# Shaping a nanobody against a bacterial plasmid stabilization system protein

Target sequence: MELKWTNKALSDLVRLHDFLVLANGPAAARAVQSLTAAPARLVEYPRIGERLEEFEPREVRRILVGSYEIRYEIQNTTISVLRLWHTREDR

Starting nanobody: EVQLVESGGGLVQAGGSLRLFCAASGFTFSTYTMAWLRQAPGKRREWVAYIFNSGNIIYADSVRDRFTISRDNAKNTVSLQMNSLKPEDTAIYFCAASKGSGLNAIIGLLYPQHWGQGTQVTVSS

Modelled complex:
């Protein structure tokens, strides 16, 4: 399985960092480290995340990483990180 | 020595346009991701646009469809075309650089080690 990040996921990472750094610089750094590291587990266990049925027939799933959600898609041998959200954000 | 020099700032009426330029030297420009950042009075520095060494581009939501980032690897320049300017676009605009592309370059641009001195853009109402 190959892992890649979409442009929207990259911009989400920047947005989440910028929001957190206003309140707590060390917390922002830890969140970035956690969110950038967590998708590696999906290469080993692609279907560990909860399937999101509203995207059928696309196989879109989510995992939780602390207070954040990572939304990803499985297509052939590629895992694409689609979005990052704080769990209290509108999606 | 890495150097980034911004130019093209000035005073413009709301609804107007400006084009910013950044001249880069001291590194292999084509292998770096380039960025425009800005800082308004009393606010934190925020990202505006990234252009990866691949040519792939991301924009902040507040400037999407109004600003266009581009790069010229032959001249070692990055530029920012700013259209439909609003008073809230008033800021010092900075050019920044990070080696590589993709996720690693974005992480480097969250904590950039290479900035220019900035160029002032003032948009009057």
């Amino acid at each position: 399985m190959e892992l890649k990040w979409t442009n929207k996921a990259l911009s989400d990472l920047v947005r989440l960092h910028d929001f957190l750094v206003l309140a707590n610089g060390p917390a922002a750094a830890r969140a970035v480290q956690s969110l950038t590291a967590a998708p590696a587990r999906l290469v080993e266990y692609p279907r560990i995340g909860e399937r999101l049925e509203e995207f059928e027939p696309r196989e879109v799933r989510r995992i939780l990483v602390g207070s954040y959600e990572i939304r990803y898609e499985i297509q052939n041998t590629t895992i694409s990180v689609l979005r990052l959200w704080h769990t209290r954000e509108d999606r | 020595e890495v150097q980034l020099v911004e130019s093209g700032g000035g005073l413009v009426q709301a609804g107007g346009s400006l084009r910013l330029f950044c001249a880069a030297s001291g590194f292999t420009f084509s292998t770096y991701t380039m960025a425009w950042l800005r800082q308004a009075p009393g606010k934190r520095r925020e990202w505006v646009a990234y252009i990866f060494n691949s040519g792939n581009i991301i924009y902040a939501d507040s400037v999407r469809d109004r600003f266009t980032i581009s790069r010229d690897n032959a001249k070692n320049t990055v530029s920012l075309q700013m259209n439909s300017l609003k008073p809230e676009d008033t800021a010092i605009y900075f050019c920044a650089a990070s080696k590589g592309s993709g996720l690693n370059a974005i992480i480097g641009l969250l904590y950039p080690q290479h900035w220019g001195q900035g160029t002032q853009v003032t948009v009057s109402s």

The target is a bacterial plasmid stabilization system protein. The site is mostly helical, running from Asn7 to Leu22 and from Gly25 to Thr36, with Trp5 on a strand. All structures and binding outcomes here are computed, with no experimental measurement behind them.

Numbering is sequential along each chain and follows no antibody scheme. Residues named with numbers below 40 are the target's, and the rest are the binder's. Each trial makes one substitution in the baseline, the best design so far.

## CDR3 along the helices

Q: What does histidine in place of Tyr111 do in the binder's CDR3 loop?

A: The score is about level, so tyrosine stays. It lies against target His17 and hydrogen-bonds to it, whereas the smaller histidine only grazes that residue. The contacts do not explain why this loss is tolerated.

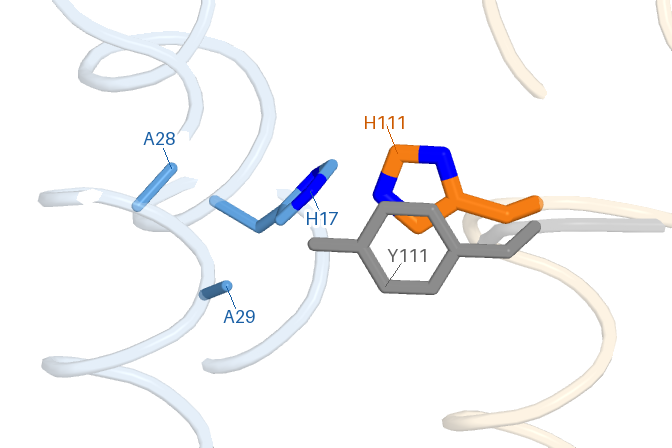
Histidine (orange) in place of Tyr111 (gray), with target His17, Ala28 and Ala29 in blue. Here and below, any dashes link polar atoms that lie close in one sampled model; the text counts only contacts that most of the models share.

Q: How does tyrosine fare in place of Leu110, next door?

A: It underperforms in silico and is dropped. Leucine touches target Val14, His17 and Val32, while tyrosine meets His17 and Val21. The pose shifts and binder Tyr111 loses its hold on His17, suggesting that the larger ring cannot fit without disturbing its neighbors.

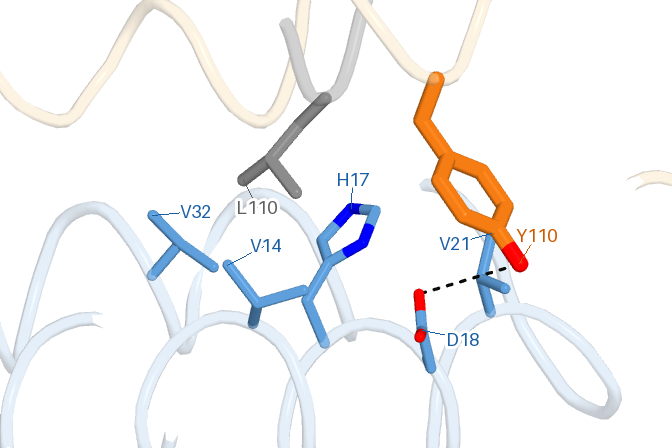
Tyrosine in place of Leu110, with target Val14, His17, Val21 and Val32.

Q: What about alanine in place of Leu103, earlier in CDR3?

A: The modelled interaction gets stronger, and Ala103 enters the baseline. Leucine reaches target Trp5, Leu10 and Thr36, of which alanine keeps only Trp5. Some contacts elsewhere also disappear, but binder Ile106 gains Leu13 and Ile107 gains Val32. Less bulk may let the loop settle more comfortably.

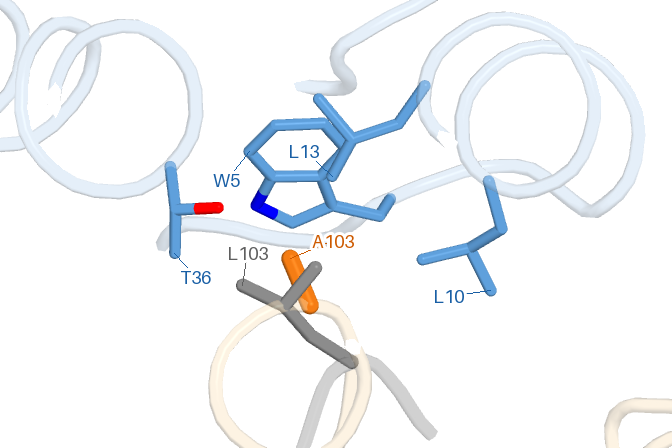
Alanine in place of Leu103, with target Trp5, Leu10 and Thr36.

## CDR2 near target Asn7

Q: What follows from glutamine in place of Ile58, in CDR2?

A: The design is far inferior by the score, so isoleucine remains. It rests against target Asn7, Leu10 and Ser11, and glutamine trades all this for a hydrogen bond to the Asn7 backbone. That bond apparently cannot repay the lost packing.

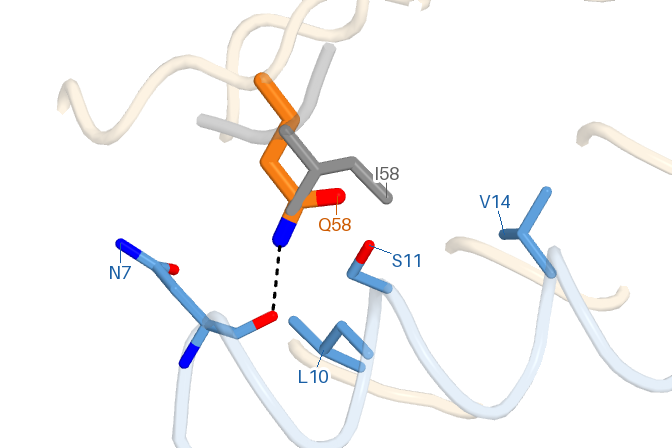
Glutamine in place of Ile58, with target Asn7, Leu10 and Ser11.

## CDR3 over target Leu13 and His17

Q: How does phenylalanine do in place of Ile106, in CDR3?

A: It weakens the modelled interaction and is set aside. Isoleucine covers target Leu10, Leu13 and Val14. The ring exchanges Leu10 for Val32, and binder Tyr111 stops packing against His17, so this nonpolar patch may have limited room.

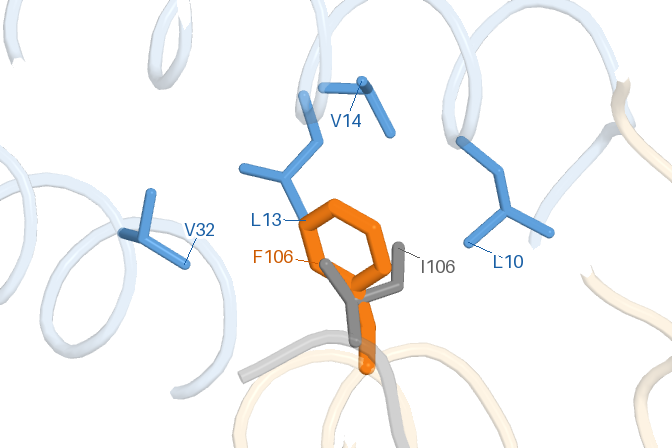
Phenylalanine in place of Ile106, with target Leu10, Leu13, Val14 and Val32.

Q: And valine in place of Ile106?

A: Valine outperforms isoleucine in silico and is carried forward with Ala103. One carbon smaller, it keeps target Leu10 and Leu13 but releases Val14. Binder Tyr111 gains a hydrogen bond to the Ala29 backbone, Ile107 regains Thr36, and framework Arg44 reaches Val21. The benefit plausibly comes from better seating of these other residues.

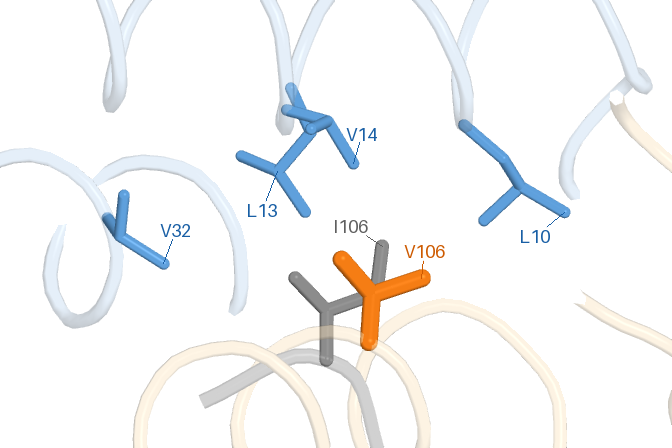
Valine in place of Ile106, with target Leu10, Leu13 and Val14.

Q: What happens with isoleucine in place of Tyr111?

A: The modelled interaction gets much weaker, and the baseline stands. Tyrosine now touches target His17 and Ala29 and hydrogen-bonds to both, while isoleucine makes no lasting contact. A short, branched side chain seems unable to span the gap.

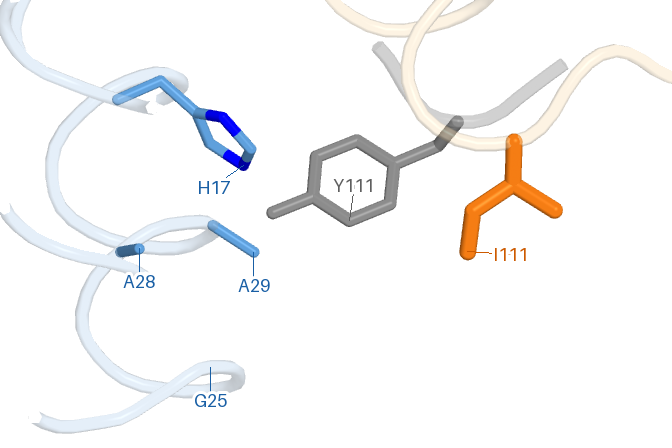
Isoleucine in place of Tyr111, with target His17 and Ala29.

## Around target Val14 and Thr36

Q: What is the effect of isoleucine in place of Tyr50, in CDR2?

A: It is inferior by the score and is not kept. Tyrosine leans on target Val14, which isoleucine hardly reaches, and the contacts gained with Val106 disappear. The ring may help prop the binder in position.

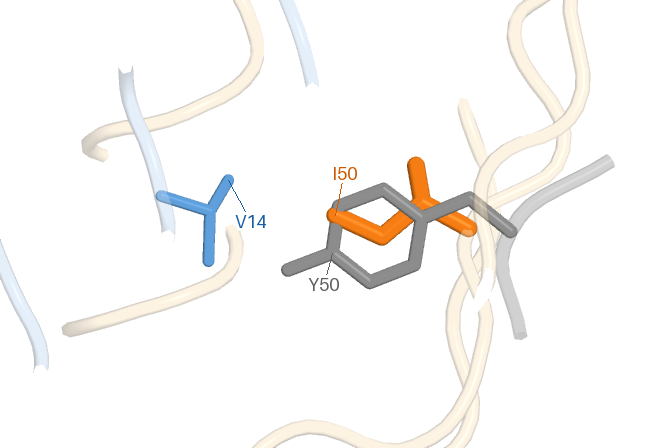
Isoleucine in place of Tyr50, with target Val14.

Q: How does glutamate fare in place of Asn104, in CDR3?

A: The score is essentially unchanged, and asparagine stays. It only brushes target Thr36, and glutamate finds no steady partner. Although binder Tyr50 loses its Val14 contact, the added negative charge seems too peripheral to matter.

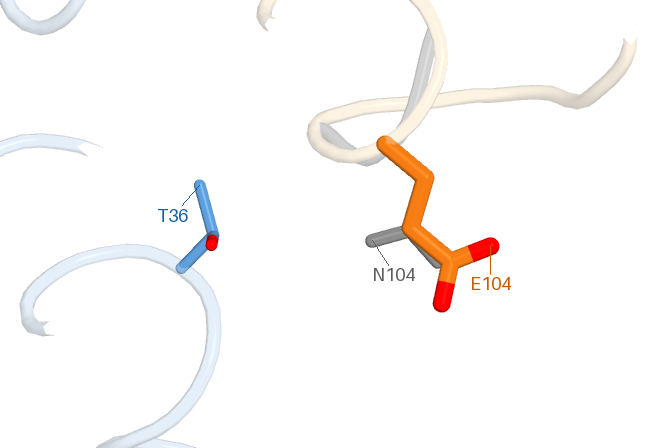
Glutamate in place of Asn104, with target Thr36.

Q: What about valine in place of Tyr50?

A: It underperforms badly in silico, so tyrosine is retained. Valine loses target Val14, and binder Tyr111 loses its bond to the Ala29 backbone. As with isoleucine, a new hydrogen bond from framework Trp47 to target Asp18 does not compensate. The decline from tyrosine to isoleucine to valine suggests that size matters here.

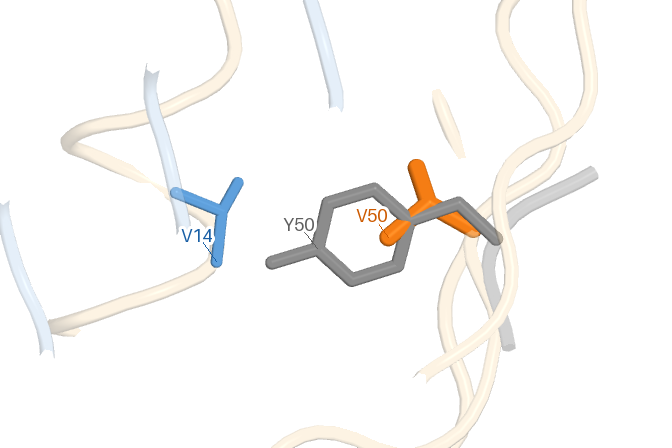
Valine in place of Tyr50, with target Val14.

## The helix from target Asn7 to His17

Q: What does histidine in place of Asn56 do in CDR2?

A: The result is far inferior by the score and is discarded. Asparagine's amide hydrogen-bonds to target Asn7, whereas histidine merely touches it. Histidine can form such bonds, but its ring probably presents the wrong geometry here.

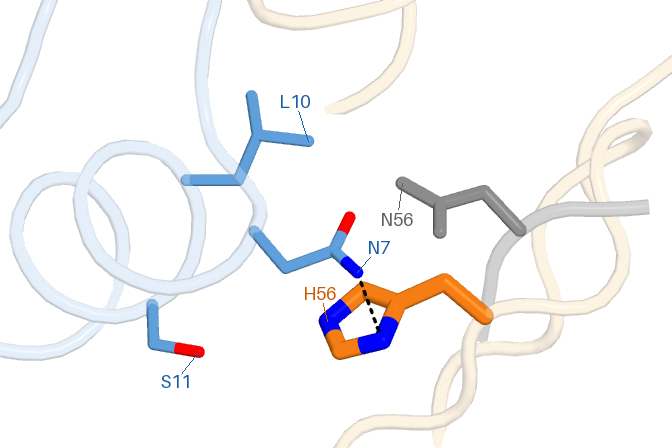
Histidine in place of Asn56, with target Asn7, Leu10 and Ser11.

Q: How does tryptophan do in place of Val106?

A: The modelled interaction weakens sharply, and valine stays. Tryptophan gives up target Leu10 and spreads across Leu13, Val14, His17 and Val32. Meanwhile binder Tyr111 loses its His17 bond and Ile58 leaves Asn7. Like phenylalanine, this ring appears to gain its contacts at other residues' expense.

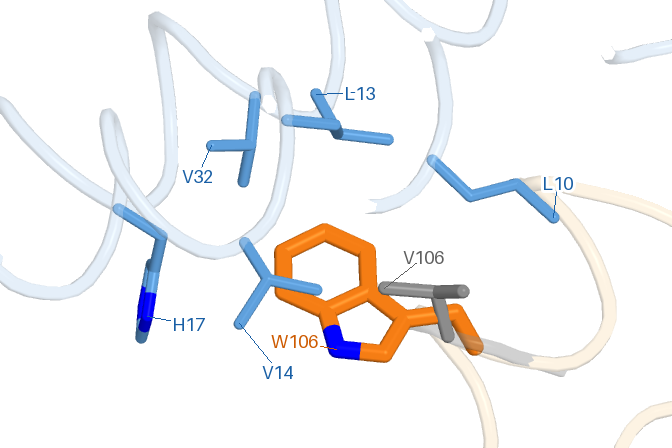
Tryptophan in place of Val106, with target Leu10, Leu13, Val14, His17 and Val32.

Q: What comes of lysine in place of Tyr111?

A: Lysine underperforms in silico and is not adopted. Tyrosine's links to target His17 and Ala29 vanish, and lysine forms no stable contact of its own. It is long, but its flexible, charged chain may prefer solvent.

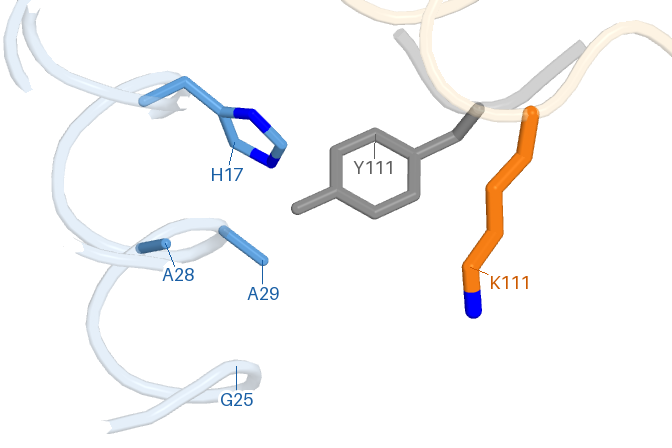
Lysine in place of Tyr111, with target His17 and Ala29.

Q: And leucine in place of Asn56?

A: By the score it is greatly inferior, leaving the baseline as it is. Leucine is close to asparagine in size and still touches target Asn7, but its side chain cannot hydrogen-bond. Both substitutions at this position lose that bond, making it the likely cause.

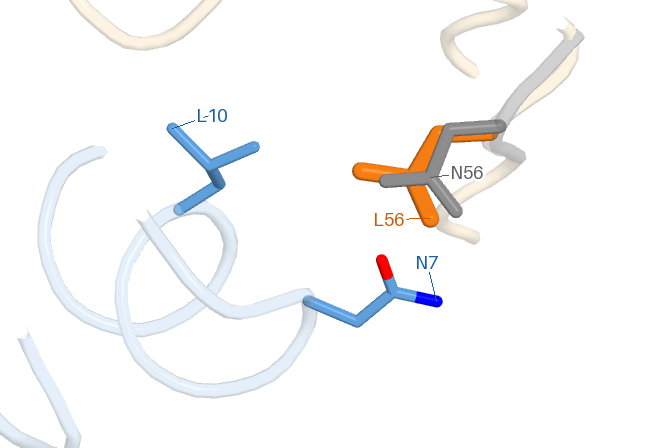
Leucine in place of Asn56, with target Asn7 and Leu10.

## CDR3 facing target Ala29 to Thr36

Q: What happens with tryptophan in place of Tyr111?

A: It underperforms by a wide margin in silico and is dropped. Tryptophan still meets target Ala29, but loses the His17 contact and tyrosine's hydrogen bonds. Being aromatic is evidently not enough.

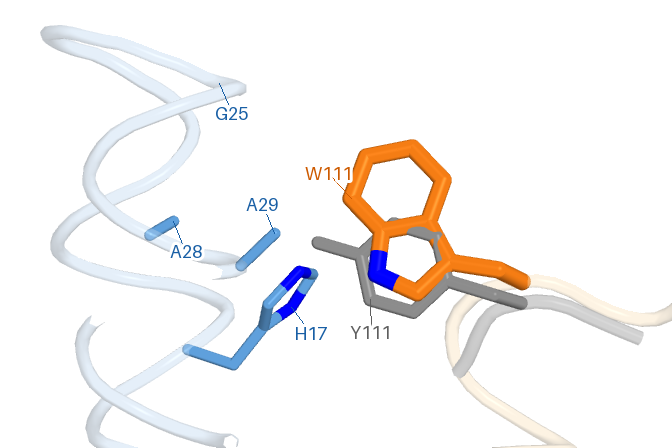
Tryptophan in place of Tyr111, with target His17 and Ala29.

Q: How does lysine fare in place of Ile107, in CDR3?

A: It is superior by the score and joins Ala103 and Val106 in the baseline. Isoleucine touches target Val32 and Thr36. Lysine keeps Val32, lets go of Thr36 and hydrogen-bonds to Gln33. Its hydrocarbon stem and amino tip seem suited to a spot where nonpolar and polar surfaces meet.

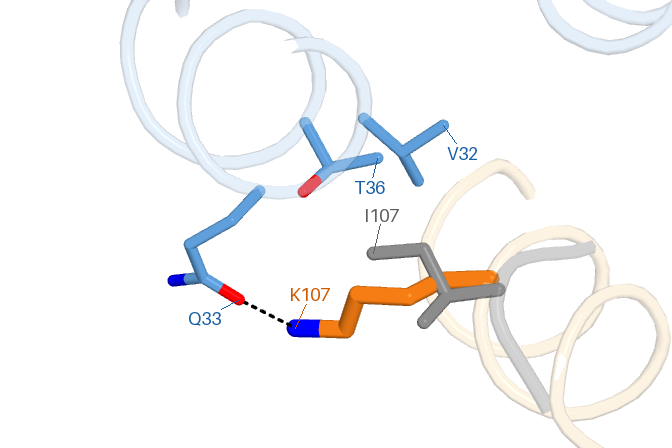
Lysine in place of Ile107, with target Val32, Gln33 and Thr36.

## The rings beside target Leu10 and His17

Q: What does tyrosine in place of Phe52 do in CDR2?

A: The modelled interaction gets far weaker, so phenylalanine remains. Both rings rest on target Leu10, but with tyrosine, binder Asn56 loses its hydrogen bond to Asn7. The added hydroxyl may disturb that pairing.

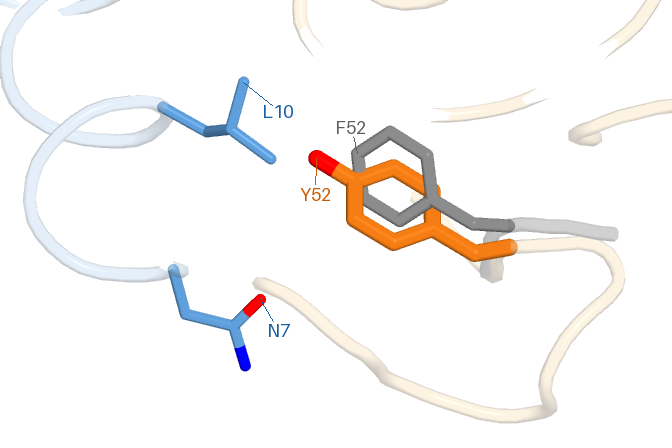
Tyrosine in place of Phe52, with target Asn7 and Leu10.

Q: What about leucine in place of Tyr111?

A: Leucine is inferior by the score and is set aside. It keeps target Ala29 but loses His17 and the hydrogen bonds. Tyrosine's flat, polar ring of moderate size probably suits this spot. Histidine, the only replacement to hold level, shares those traits, though it is tried on the starting design, which lacks the Ala29 bond.

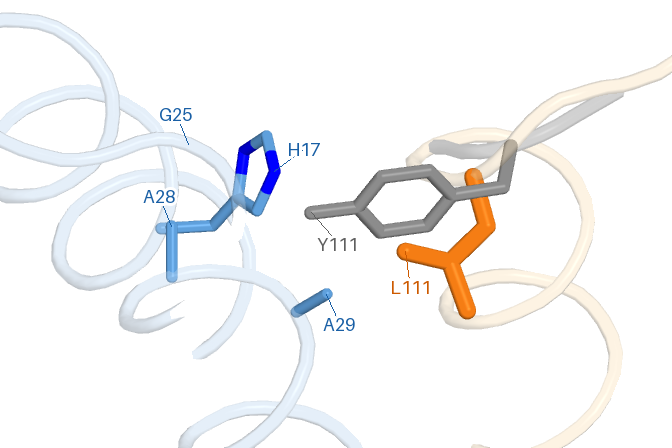
Leucine in place of Tyr111, with target His17 and Ala29.

Q: What follows from proline in place of Phe52?

A: The design underperforms heavily in silico and is not kept. Proline loses the ring's contact with target Leu10, and binder Asn56 touches Asn7 without bonding to it. Both substitutions at position 52 break that bond, suggesting that phenylalanine helps keep CDR2 aligned.

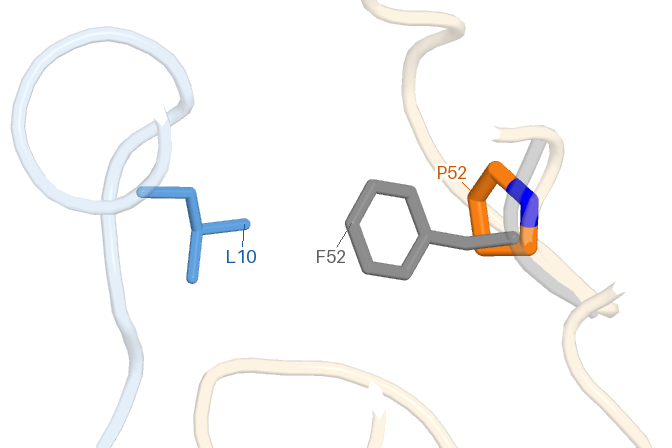
Proline in place of Phe52, with target Leu10.

## The whole interface

The best design carries alanine in place of Leu103, valine in place of Ile106 and lysine in place of Ile107. It is far superior to the starting nanobody by the score, and its interface is predicted with confidence.

Final sequence: EVQLVESGGGLVQAGGSLRLFCAASGFTFSTYTMAWLRQAPGKRREWVAYIFNSGNIIYADSVRDRFTISRDNAKNTVSLQMNSLKPEDTAIYFCAASKGSGANAVKGLLYPQHWGQGTQVTVSS

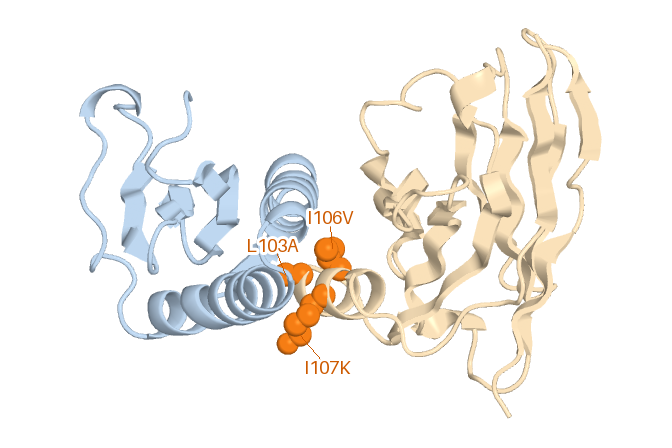
The final complex, with the target pale blue, the binder pale orange and the side chains that differ from the start as orange spheres.

In CDR2, the predictions favor Phe52 and Ile58 as nonpolar cover for target Leu10, with the amide of Asn56 bonded to Asn7. They also prefer Tyr50 to smaller branched residues, although its Val14 contact is not a steady feature of the final model.

In CDR3, they favor small side chains over the nonpolar patch: Ala103 by target Trp5 and, in the final model, Thr36, and Val106 on Leu10 and Leu13. Lys107 supplies a long stem for Val32 and a polar tip for Gln33. Leu110 fits against His17 and Val32, while Tyr111 bridges His17 and the Ala29 backbone.

The predictions argue against aromatic bulk at binder positions 106 and 110, glutamine at 58, aliphatic residues, lysine or tryptophan at 111, and substitutions that break the Asn56 bond. In these models, a side chain is best judged by what it lets its neighbors do as well as by what it touches.